Q: The target is a SiaC family regulatory phosphoprotein domain-containing protein from bacteria.

Target sequence: MAFYLEKQKTVSTPYILVDEDKKYMKMEGRSFHENVAEFFREINDWLDGYLAPDFGSFTFDCELNYFNSSTAKLLLNMLMKMDKYASAEKKVTVNWITTESNEIIIECGEDFREEVNNLNFNLVINSEIPQH

Starting minibinder: NNSRIFLLLLRIFIRFFMRVLGMDEDEVEEFLKKLADEDDDDFDDIFREAEKGDDESYEKLLNLLDRIFEKFLKKRGFDDDDDDDDDQ

Co-folded model of the target and the binder:
Amino acid sequence: MAFYLEKQKTVSTPYILVDEDKKYMKMEGRSFHENVAEFFREINDWLDGYLAPDFGSFTFDCELNYFNSSTAKLLLNMLMKMDKYASAEKKVTVNWITTESNEIIIECGEDFREEVNNLNFNLVINSEIPQH
Amino acid sequence: NNSRIFLLLLRIFIRFFMRVLGMDEDEVEEFLKKLADEDDDDFDDIFREAEKGDDESYEKLLNLLDRIFEKFLKKRGFDDDDDDDDDQ
């Protein structure tokens, strides 16, 4: 049975969606809880199992407004793990989604992109369009 | 390798505080010291140990910054219930 996980965002933890049938993971919001390793444990356990066989493809959309150092470390470890298994037959795409005014997140995305070699890392910078 | 990763994470964290507070690096450092003192943490000692560049010292600094970060955001009302409270 394919893995499925959905967690609603809280003050200090992000929205999470993992849908194995769609070969897709999404994170959105904020991540600064002191104990984030426990929050991400189920996701990391799944990812370890998913990436080991011939999984075909995988897409990770990451749209975080800000995050603490523990989350940054976990994200970088996840990215490096994905990069290790990425190849022409096992295509991994990471979309680092932010806005043009979020310079800190843009710079973090640029730094993380330099740490990976095999996966397709895209900086997706949206404009901030005023809404009425 | 581990030192490079920790320095990267530290840079990201410090830039966040500088932007959110609208302060320069010295002002952010002083603010972080005040918040650390509330929990009996010696920011200067932990930061100075991290300059030695070993993994254990970096982990201690990053854990301190995480505790300060969470306290700061809760104190300033960065939560998901109501973002334009009138009298709180």
């Amino acid at each position: 049975m394919a893995f499925y996980l959905e967690k609603q965002k809280t003050v200090s933890t992000p929205y999470i969606l993992v849908d194995e049938d769609k070969k897709y993971m999404k994170m959105e919001g904020r991540s600064f809880h002191e104990n984030v390793a426990e929050f991400f444990r189920e996701i990391n356990d799944w990812l370890d199992g998913y990436l080991a066989p011939d999984f075909g493809s995988f897409t990770f959309d990451c749209e975080l407004n800000y995050f603490n150092s523990s989350t940054a470390k976990l994200l970088l470890n996840m990215l490096m793990k994905m990069d290790k298994y990425a190849s022409a037959e096992k295509k991994v795409t990471v979309n680092w989604i932010t806005t043009e005014s979020n310079e800190i997140i843009i710079e973090c995305g640029e730094d993380f992109r330099e740490e990976v070699n095999n996966l397709n890392f895209n900086l997706v910078i949206n404009s901030e369009i005023p809404q009425h | 390798n581990n030192s490079r990763i920790f320095l990267l994470l530290l840079r990201i964290f410090i830039r966040f505080f500088m932007r959110v507070l609208g302060m320069d690096e010295d002002e952010v450092e002083e603010f972080l010291k005040k918040l650390a003192d509330e929990d009996d943490d010696d920011f200067d000692d932990i930061f100075r140990e991290a300059e030695k560049g070993d993994d254990e010292s970096y982990e201690k600094l990053l854990n301190l910054l995480d505790r300060i970060f969470e306290k700061f955001l809760k104190k300033r009302g960065f939560d998901d219930d109501d973002d334009d409270d009138d009298d709180q």

A: All structures and binding outcomes here are predictions drawn from a modeled interface, not measurements.

Q: The first candidate mutates the starting binder with I12M, D45E and E59N. Gain, loss or no change?

A: A predicted loss. In helix 1, I12 packs against the target's C108, and in helix 4, E59 forms a salt bridge with the target's K73. D45, in helix 3, has no lasting contact. The candidate cannot be placed on the target with confidence, so contacts don't explain the loss. The starting design remains the template, the best so far on which each candidate is built.

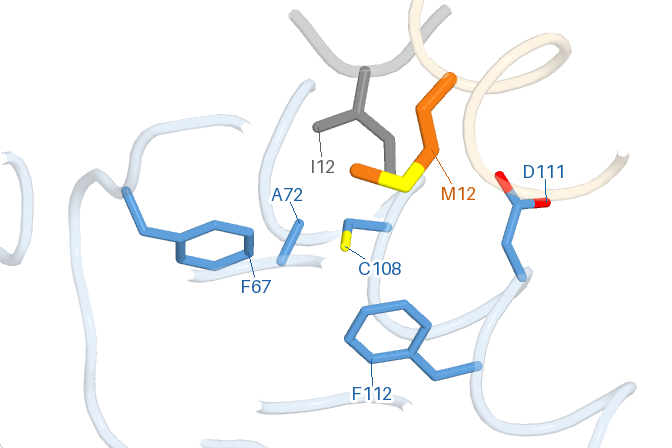
I12M near the target's C108, D111 and F112, with the old side chain gray, the new one orange and target residues blue. The close-ups each come from a single predicted structure, whose polar contacts are dashed; the text follows the consensus of the predictions, so the two can differ.

Q: Does the candidate with R11K, D40G and Q88N improve binding?

A: Yes, a predicted improvement. R11, in helix 1, has no stable partner, whereas K11 forms a salt bridge with the target's D111. Both are positive, so the shorter lysine may simply fit the spacing better. Loop positions 40 and 88 stay off the target. The binder's Y58 and L62 also gain packing on the target's K73, and L65 on the target's S69, while the binder's E70 no longer sits close to the like-charged target E34. All three mutations enter the template.

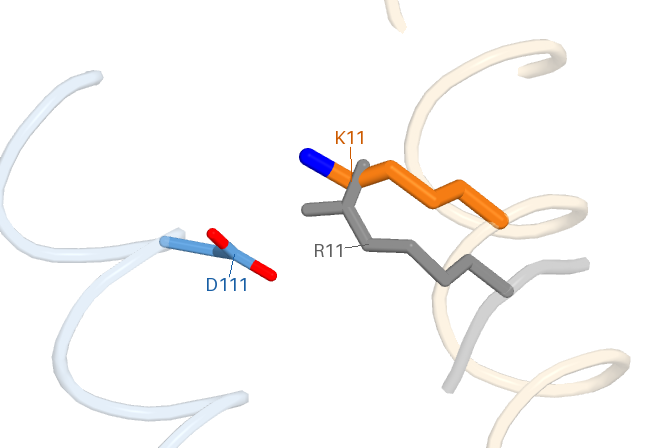
R11K beside the target's D111.

Q: How do L62F and D80S affect affinity?

A: Predicted affinity decreases. L62, in helix 4, makes a backbone hydrogen bond to the target's S69 and packs on its K73. F62 packs on that serine but loses both earlier interactions, perhaps because the rigid ring seats poorly. Loop position 80 makes no steady contact either way. The template stands.

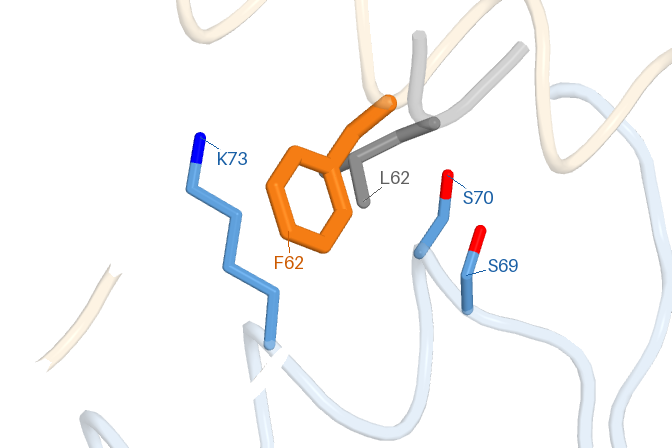
L62F among the target's S69, S70 and K73.

Q: I need a binder at least as good as the template. Does I12W with F78V clear that bar?

A: No, it is predicted to fall far short. I12 rests against the target's C108 and D111, and the binder's loop residue F78 against the target's F32 and Y66. Tryptophan may crowd the first site and valine may leave the second uncovered, but no reliable pose emerges to tell. Neither is kept.

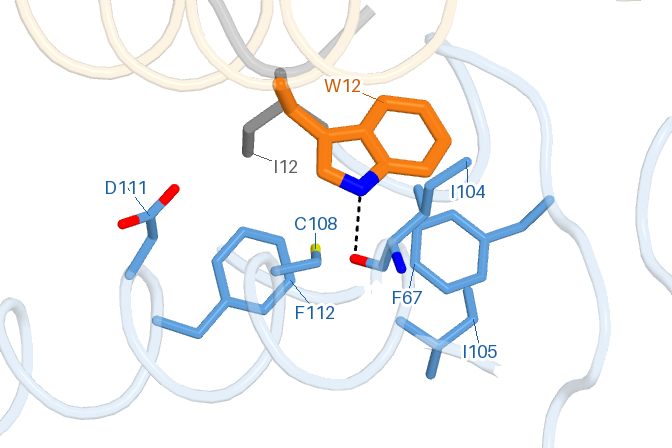
I12W near the target's C108, D111 and F112.

Q: Do F13W, L65H and D83Q reduce binding?

A: Yes, sharply, in the prediction. F13, in helix 1, lies across the target's F67, N68, S69 and A72. L65, in helix 4, also touches that serine, while loop residue D83 has no partner. A larger ring and a polar histidine could disturb this shared patch, though the model settles on no clear pose. The template is unchanged.

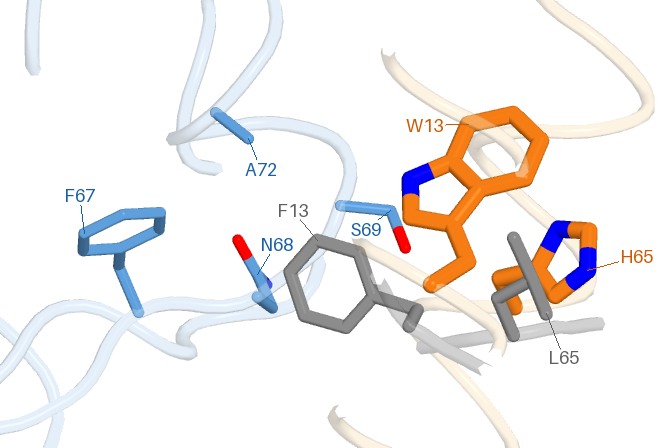
F13W and L65H around the target's F67, N68, S69 and A72.

Q: With L9I and D80Y, is binding stronger or weaker?

A: Stronger, as modeled. In helix 1, L9 packs on the target's A72 and K73, and I9 on its S69 and A72. In the loop, D80 has no steady contact, but Y80 reaches the target's V11 and R30, where a broad ring can cover nonpolar surface. That added patch may outweigh the loss of the binder's K11 salt bridge to the target's D111. Both mutations are carried forward.

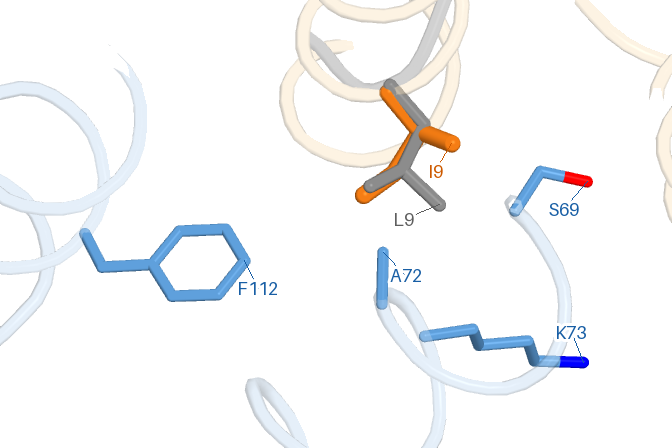
L9I near the target's S69, A72 and K73.

Q: Is I5A with F69S a gain, a loss or no change?

A: A computed gain. I5, in helix 1, packs on the target's L76 and M80, while A5 only grazes L76. In helix 4, the binder's F69 covers the target's F32, Y66, F67 and N68, and the new serine instead hydrogen-bonds to Y66. The binder's L8 gains the target's F112, K11 recovers its bridge to D111, and F16 gains the target's Y66 as F78 loses it. Less bulk may let the helices settle better, though neither mutation is tested alone. This becomes the template.

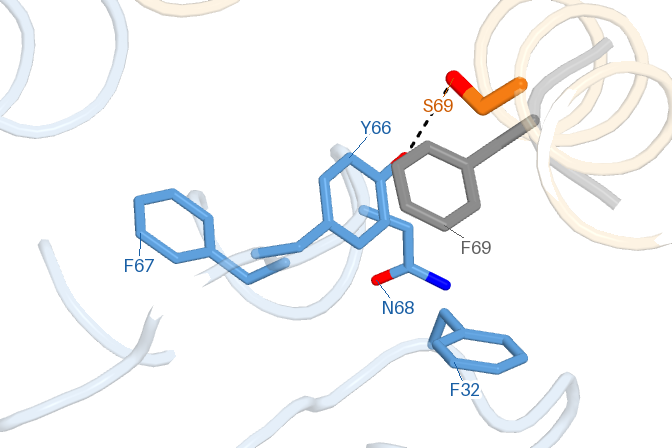
Binder mutation F69S beside the target's F32, Y66, F67 and N68.

Q: Are D84E and D87L an improvement?

A: No, predicted binding is about the same. Both lie in the binder's tail and have no lasting target contact before or after. The binder's R19 loses its packing on the target's I104, with little apparent cost. The template stays.

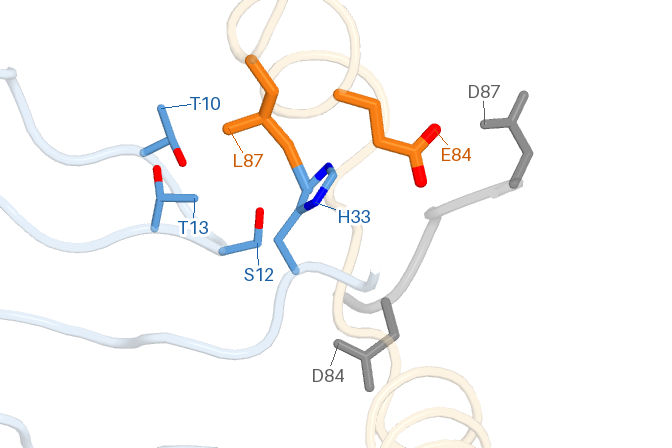
D84E and D87L near the target's T10, S12, T13 and H33, with the old binder laid onto the new pose.

Q: What do I12M and E59N do to affinity on the present template?

A: Predicted affinity increases. I12 packs on the target's C108 and F112, and the flexible M12 adds D111. N59 replaces the salt bridge to the target's K73 with a hydrogen bond, while the binder's L8 trades the target's F112 for L76. This pair was part of the first candidate's loss, but that had D45E and a different template, so context seems to matter. Both join the template.

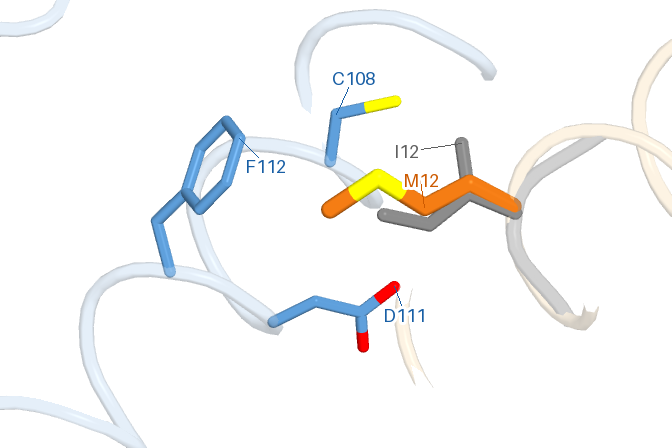
I12M against the target's C108, D111 and F112.

Q: Does a candidate with D66H and N88F at least match the template?

A: No, it falls well below in the prediction. D66, in helix 4, packs on the target's N68 and S69 and hydrogen-bonds to both the backbone and side chains of its S69 and S70. A compact carboxylate suits that cluster of donors. H66 gives up the network and only packs on the target's E34, the likely cause of the drop, since position 88 stays out of contact. The bridge from the binder's D55 to the target's K73 also goes. Neither is adopted.

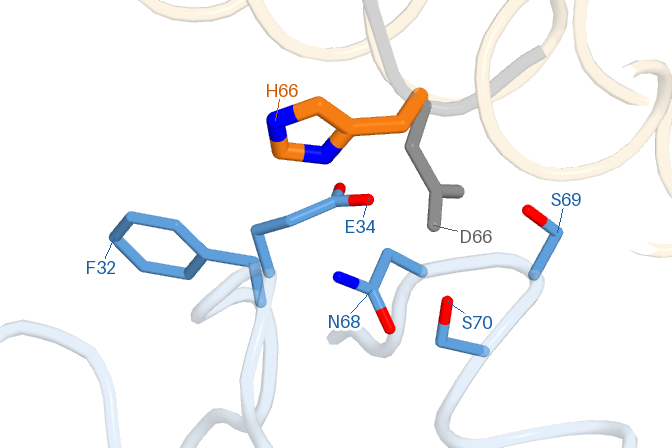
D66H near the target's E34, N68, S69 and S70.

Q: Is binding reduced by A5E, I9A and L73Y?

A: Yes, a large reduction is predicted. A5E puts a charge near the target's hydrophobic L76. I9A shortens a side chain that covers the target's S69, A72 and K73. L73Y enlarges a helix 4 residue resting on the target's F32 and Y66. Any could hurt, and without a trustworthy pose the cause stays open. The template holds.

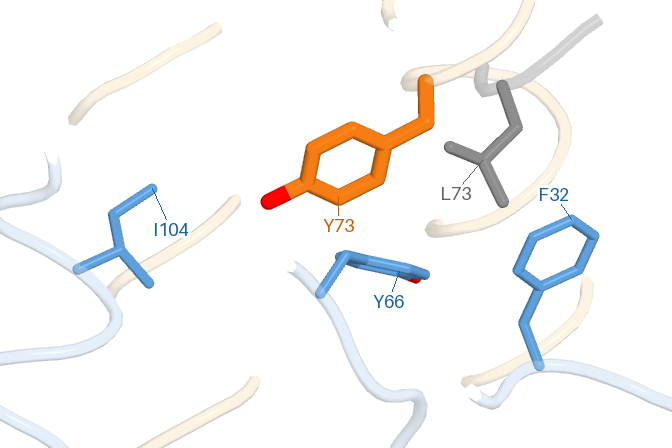
L73Y near the target's F32, Y66 and I104.

Q: Stronger or weaker with R4E, F13M and N59S?

A: Much weaker, by prediction. R4, in helix 1, forms a salt bridge with the target's E115, whereas E4 shares that residue's charge and loses contact. M13 keeps the target's F67, N68 and S69 but misses A72. S59 loses the hydrogen bond to the target's K73, and the binder's D55 loses its bridge there too. With so much changing, no single mutation takes the blame, and none is kept.

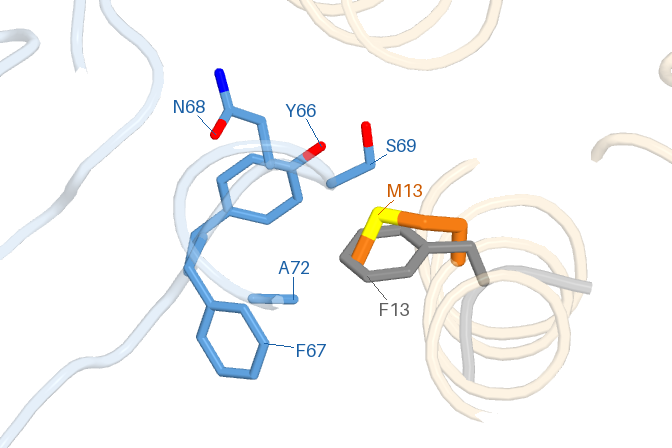
F13M beside the target's F67, N68, S69 and A72.

Q: Do R19Y and F78R bring a gain, a loss or no change?

A: A modeled loss. R19, in helix 1, packs on the target's I104 and forms a salt bridge with its E107. Y19 keeps the packing but has no charge for the bridge, which plausibly matters. F78 only brushes the target's V11, R30 and F32 in this template, and R78 makes no steady contact. The template stays.

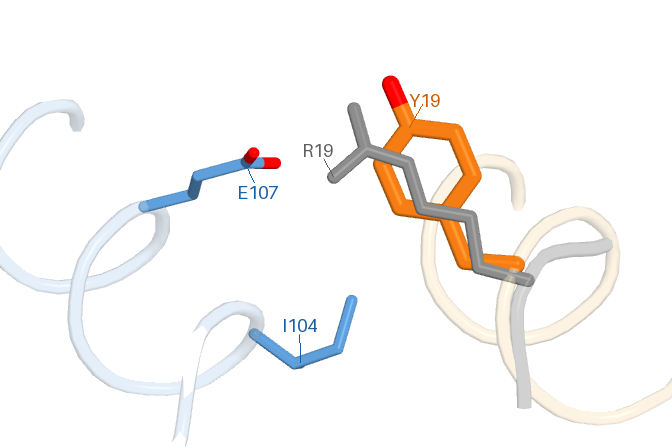
R19Y beside the target's I104 and E107.

Q: Does K11Y with S69M improve on the template?

A: No, a large regression is predicted. Y11 loses the salt bridge to the target's D111 and finds no replacement. At binder position 69, methionine packs on the target's N68 but drops serine's hydrogen bond to the target's Y66. Each exchanges a polar interaction for bulk, and either could be responsible. Both are set aside.

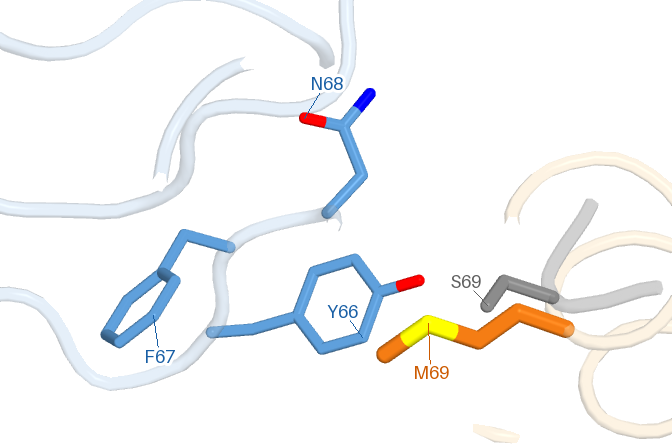
Binder mutation S69M near the target's Y66, F67 and N68.

Q: Evaluate the effect of L8K and D55K on affinity.

A: Predicted affinity drops steeply. L8, in helix 1, packs on the target's L76, D111 and E115, while K8 forms salt bridges with E114 and E115. In helix 4, K55 loses aspartate's bridge to the target's K73 and now shares its charge. The pose shifts: the binder's F6 and F16 gain contacts, but K11 loses the target's D111, and M12 loses D111 and F112. New salt bridges apparently don't make up for the disrupted fit. The template is unchanged.

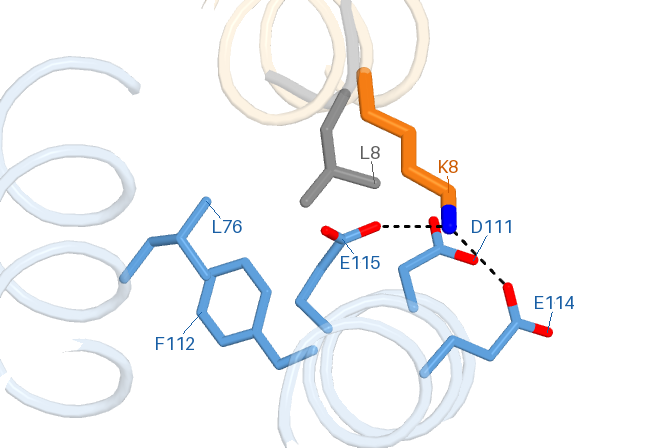
L8K among the target's L76, D111, E114 and E115.

Q: Is a candidate with F13Y and D55F at least as good as the template?

A: No, it is predicted to be far worse. Y13 keeps phenylalanine's packing and adds hydrogen bonds to the backbone of the target's F67 and N68. F55 loses the salt bridge to the target's K73 and gains nothing. That loss may dominate, or the added hydroxyl may be costly to bury; the pair doesn't separate these explanations. Neither goes forward.

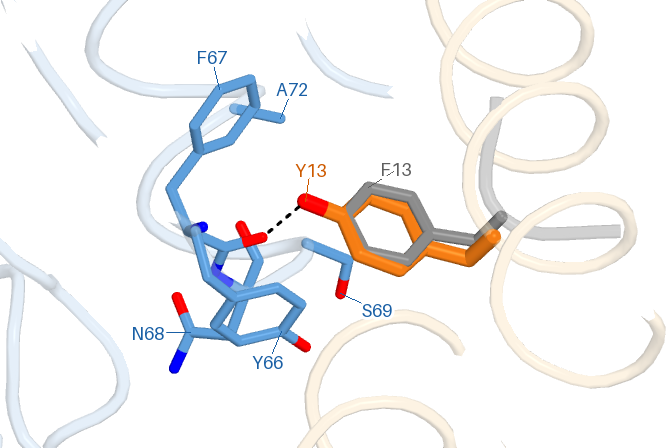
F13Y against the target's F67, N68, S69 and A72.

Q: Do L8K, K11G and R15F lower binding?

A: Yes, greatly, as modeled. All lie in helix 1. In the template, L8 packs near the target's L76, K11 pairs with its D111, and R15 bridges to its E107 and D111 while packing on I104. The mutations remove the charges at 11 and 15, and glycine may destabilize the helix. The pose is too uncertain to confirm either reason. The template stands.

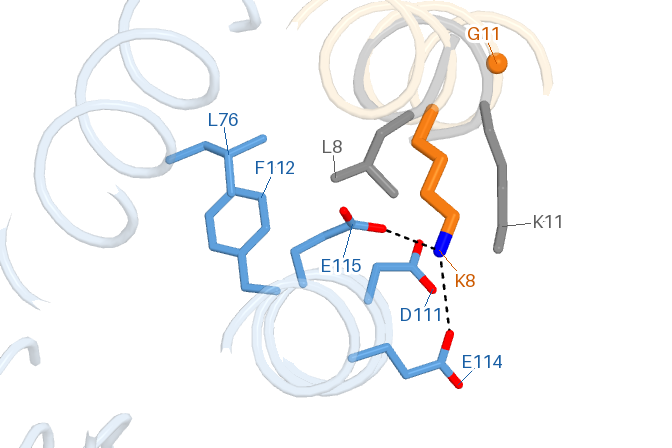
L8K and K11G near the target's L76, D111 and E115.

Q: Which word fits L62S with N88M, stronger or weaker?

A: Weaker, by a wide predicted margin. S62 keeps the backbone hydrogen bond to the target's S69 and adds hydrogen bonds to that serine and S70, but loses leucine's packing on the target's S69 and K73. Position 88 still has no partner. Together with the phenylalanine result, this suggests that position 62 suits a medium-sized aliphatic side chain. Neither mutation is retained.

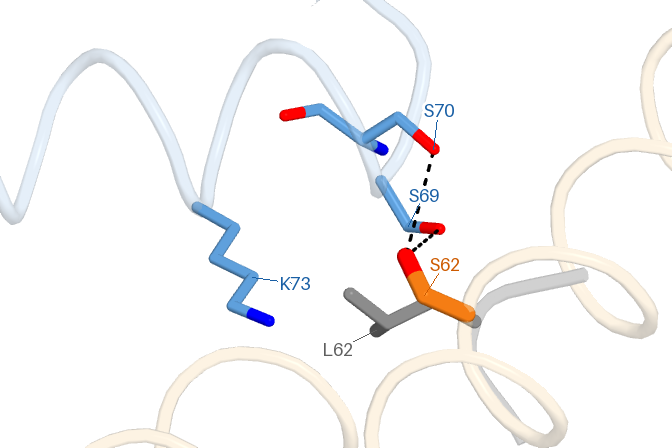
L62S beside the target's S69, S70 and K73.

Q: Gain, loss or no change from L65A and L73H?

A: A large predicted loss. In helix 4, A65 keeps little of leucine's contact with the target's S69. H73 still packs on the target's F32 and Y66, but brings a polar ring to that aromatic patch. The hydrogen bond from the binder's S69 to the target's Y66 also disappears. Thinner nonpolar packing is a plausible cause. The template stays.

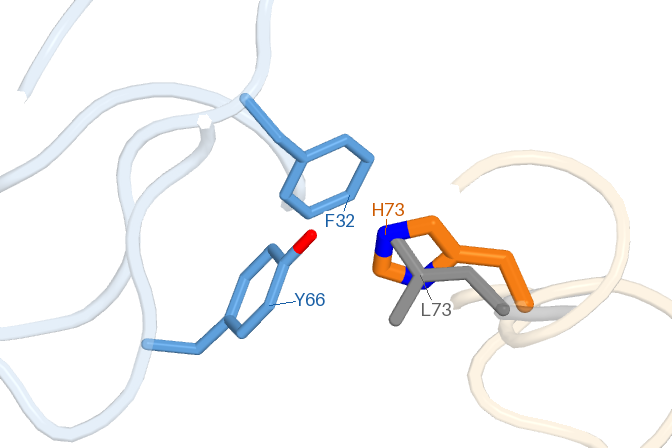
L73H against the target's F32 and Y66.

Q: Which design is best overall?

A: The template that gained I12M and E59N, which also carries I5A, L9I, R11K, D40G, F69S, D80Y and Q88N. It is predicted to bind far better than the start, with a confidently modeled interface.

Final sequence: NNSRAFLLILKMFIRFFMRVLGMDEDEVEEFLKKLADEDGDDFDDIFREAEKGDDESYNKLLNLLDRISEKFLKKRGFDYDDDDDDDN

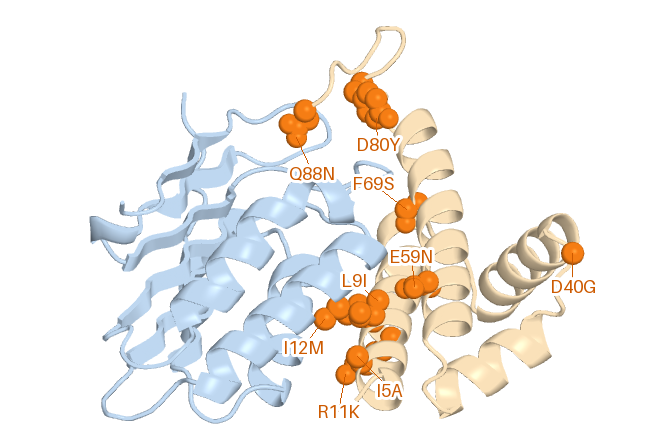
The final complex, with the target pale blue, the binder pale orange and side chains that differ from the start as orange spheres.

Q: What does this target want from a binder?

A: Because the mutations come in groups, single-position preferences are inferences. On helix 1, the predictions favor positive side chains at R4, K11, R15 and R19, facing the target's acidic E107, D111 and E115. Between them, they favor nonpolar packing from L8, I9, M12 and F13, with room for a small residue at 5.

On helix 4, they favor D66 for hydrogen bonding to the target's S69 and S70, and D55 and N59 for engaging its K73. They also favor leucines at 62, 65 and 73, and a small polar residue at binder position 69, facing the target's Y66. In the loop, Y80 adds contact with the target's V11.

The predictions argue against reversing or removing the paired charges at 4, 11, 15, 19 and 55, replacing D66, or putting tryptophan at 12 or 13. They also disfavor trading the interface leucines for polar or charged residues, even when new hydrogen bonds or salt bridges appear.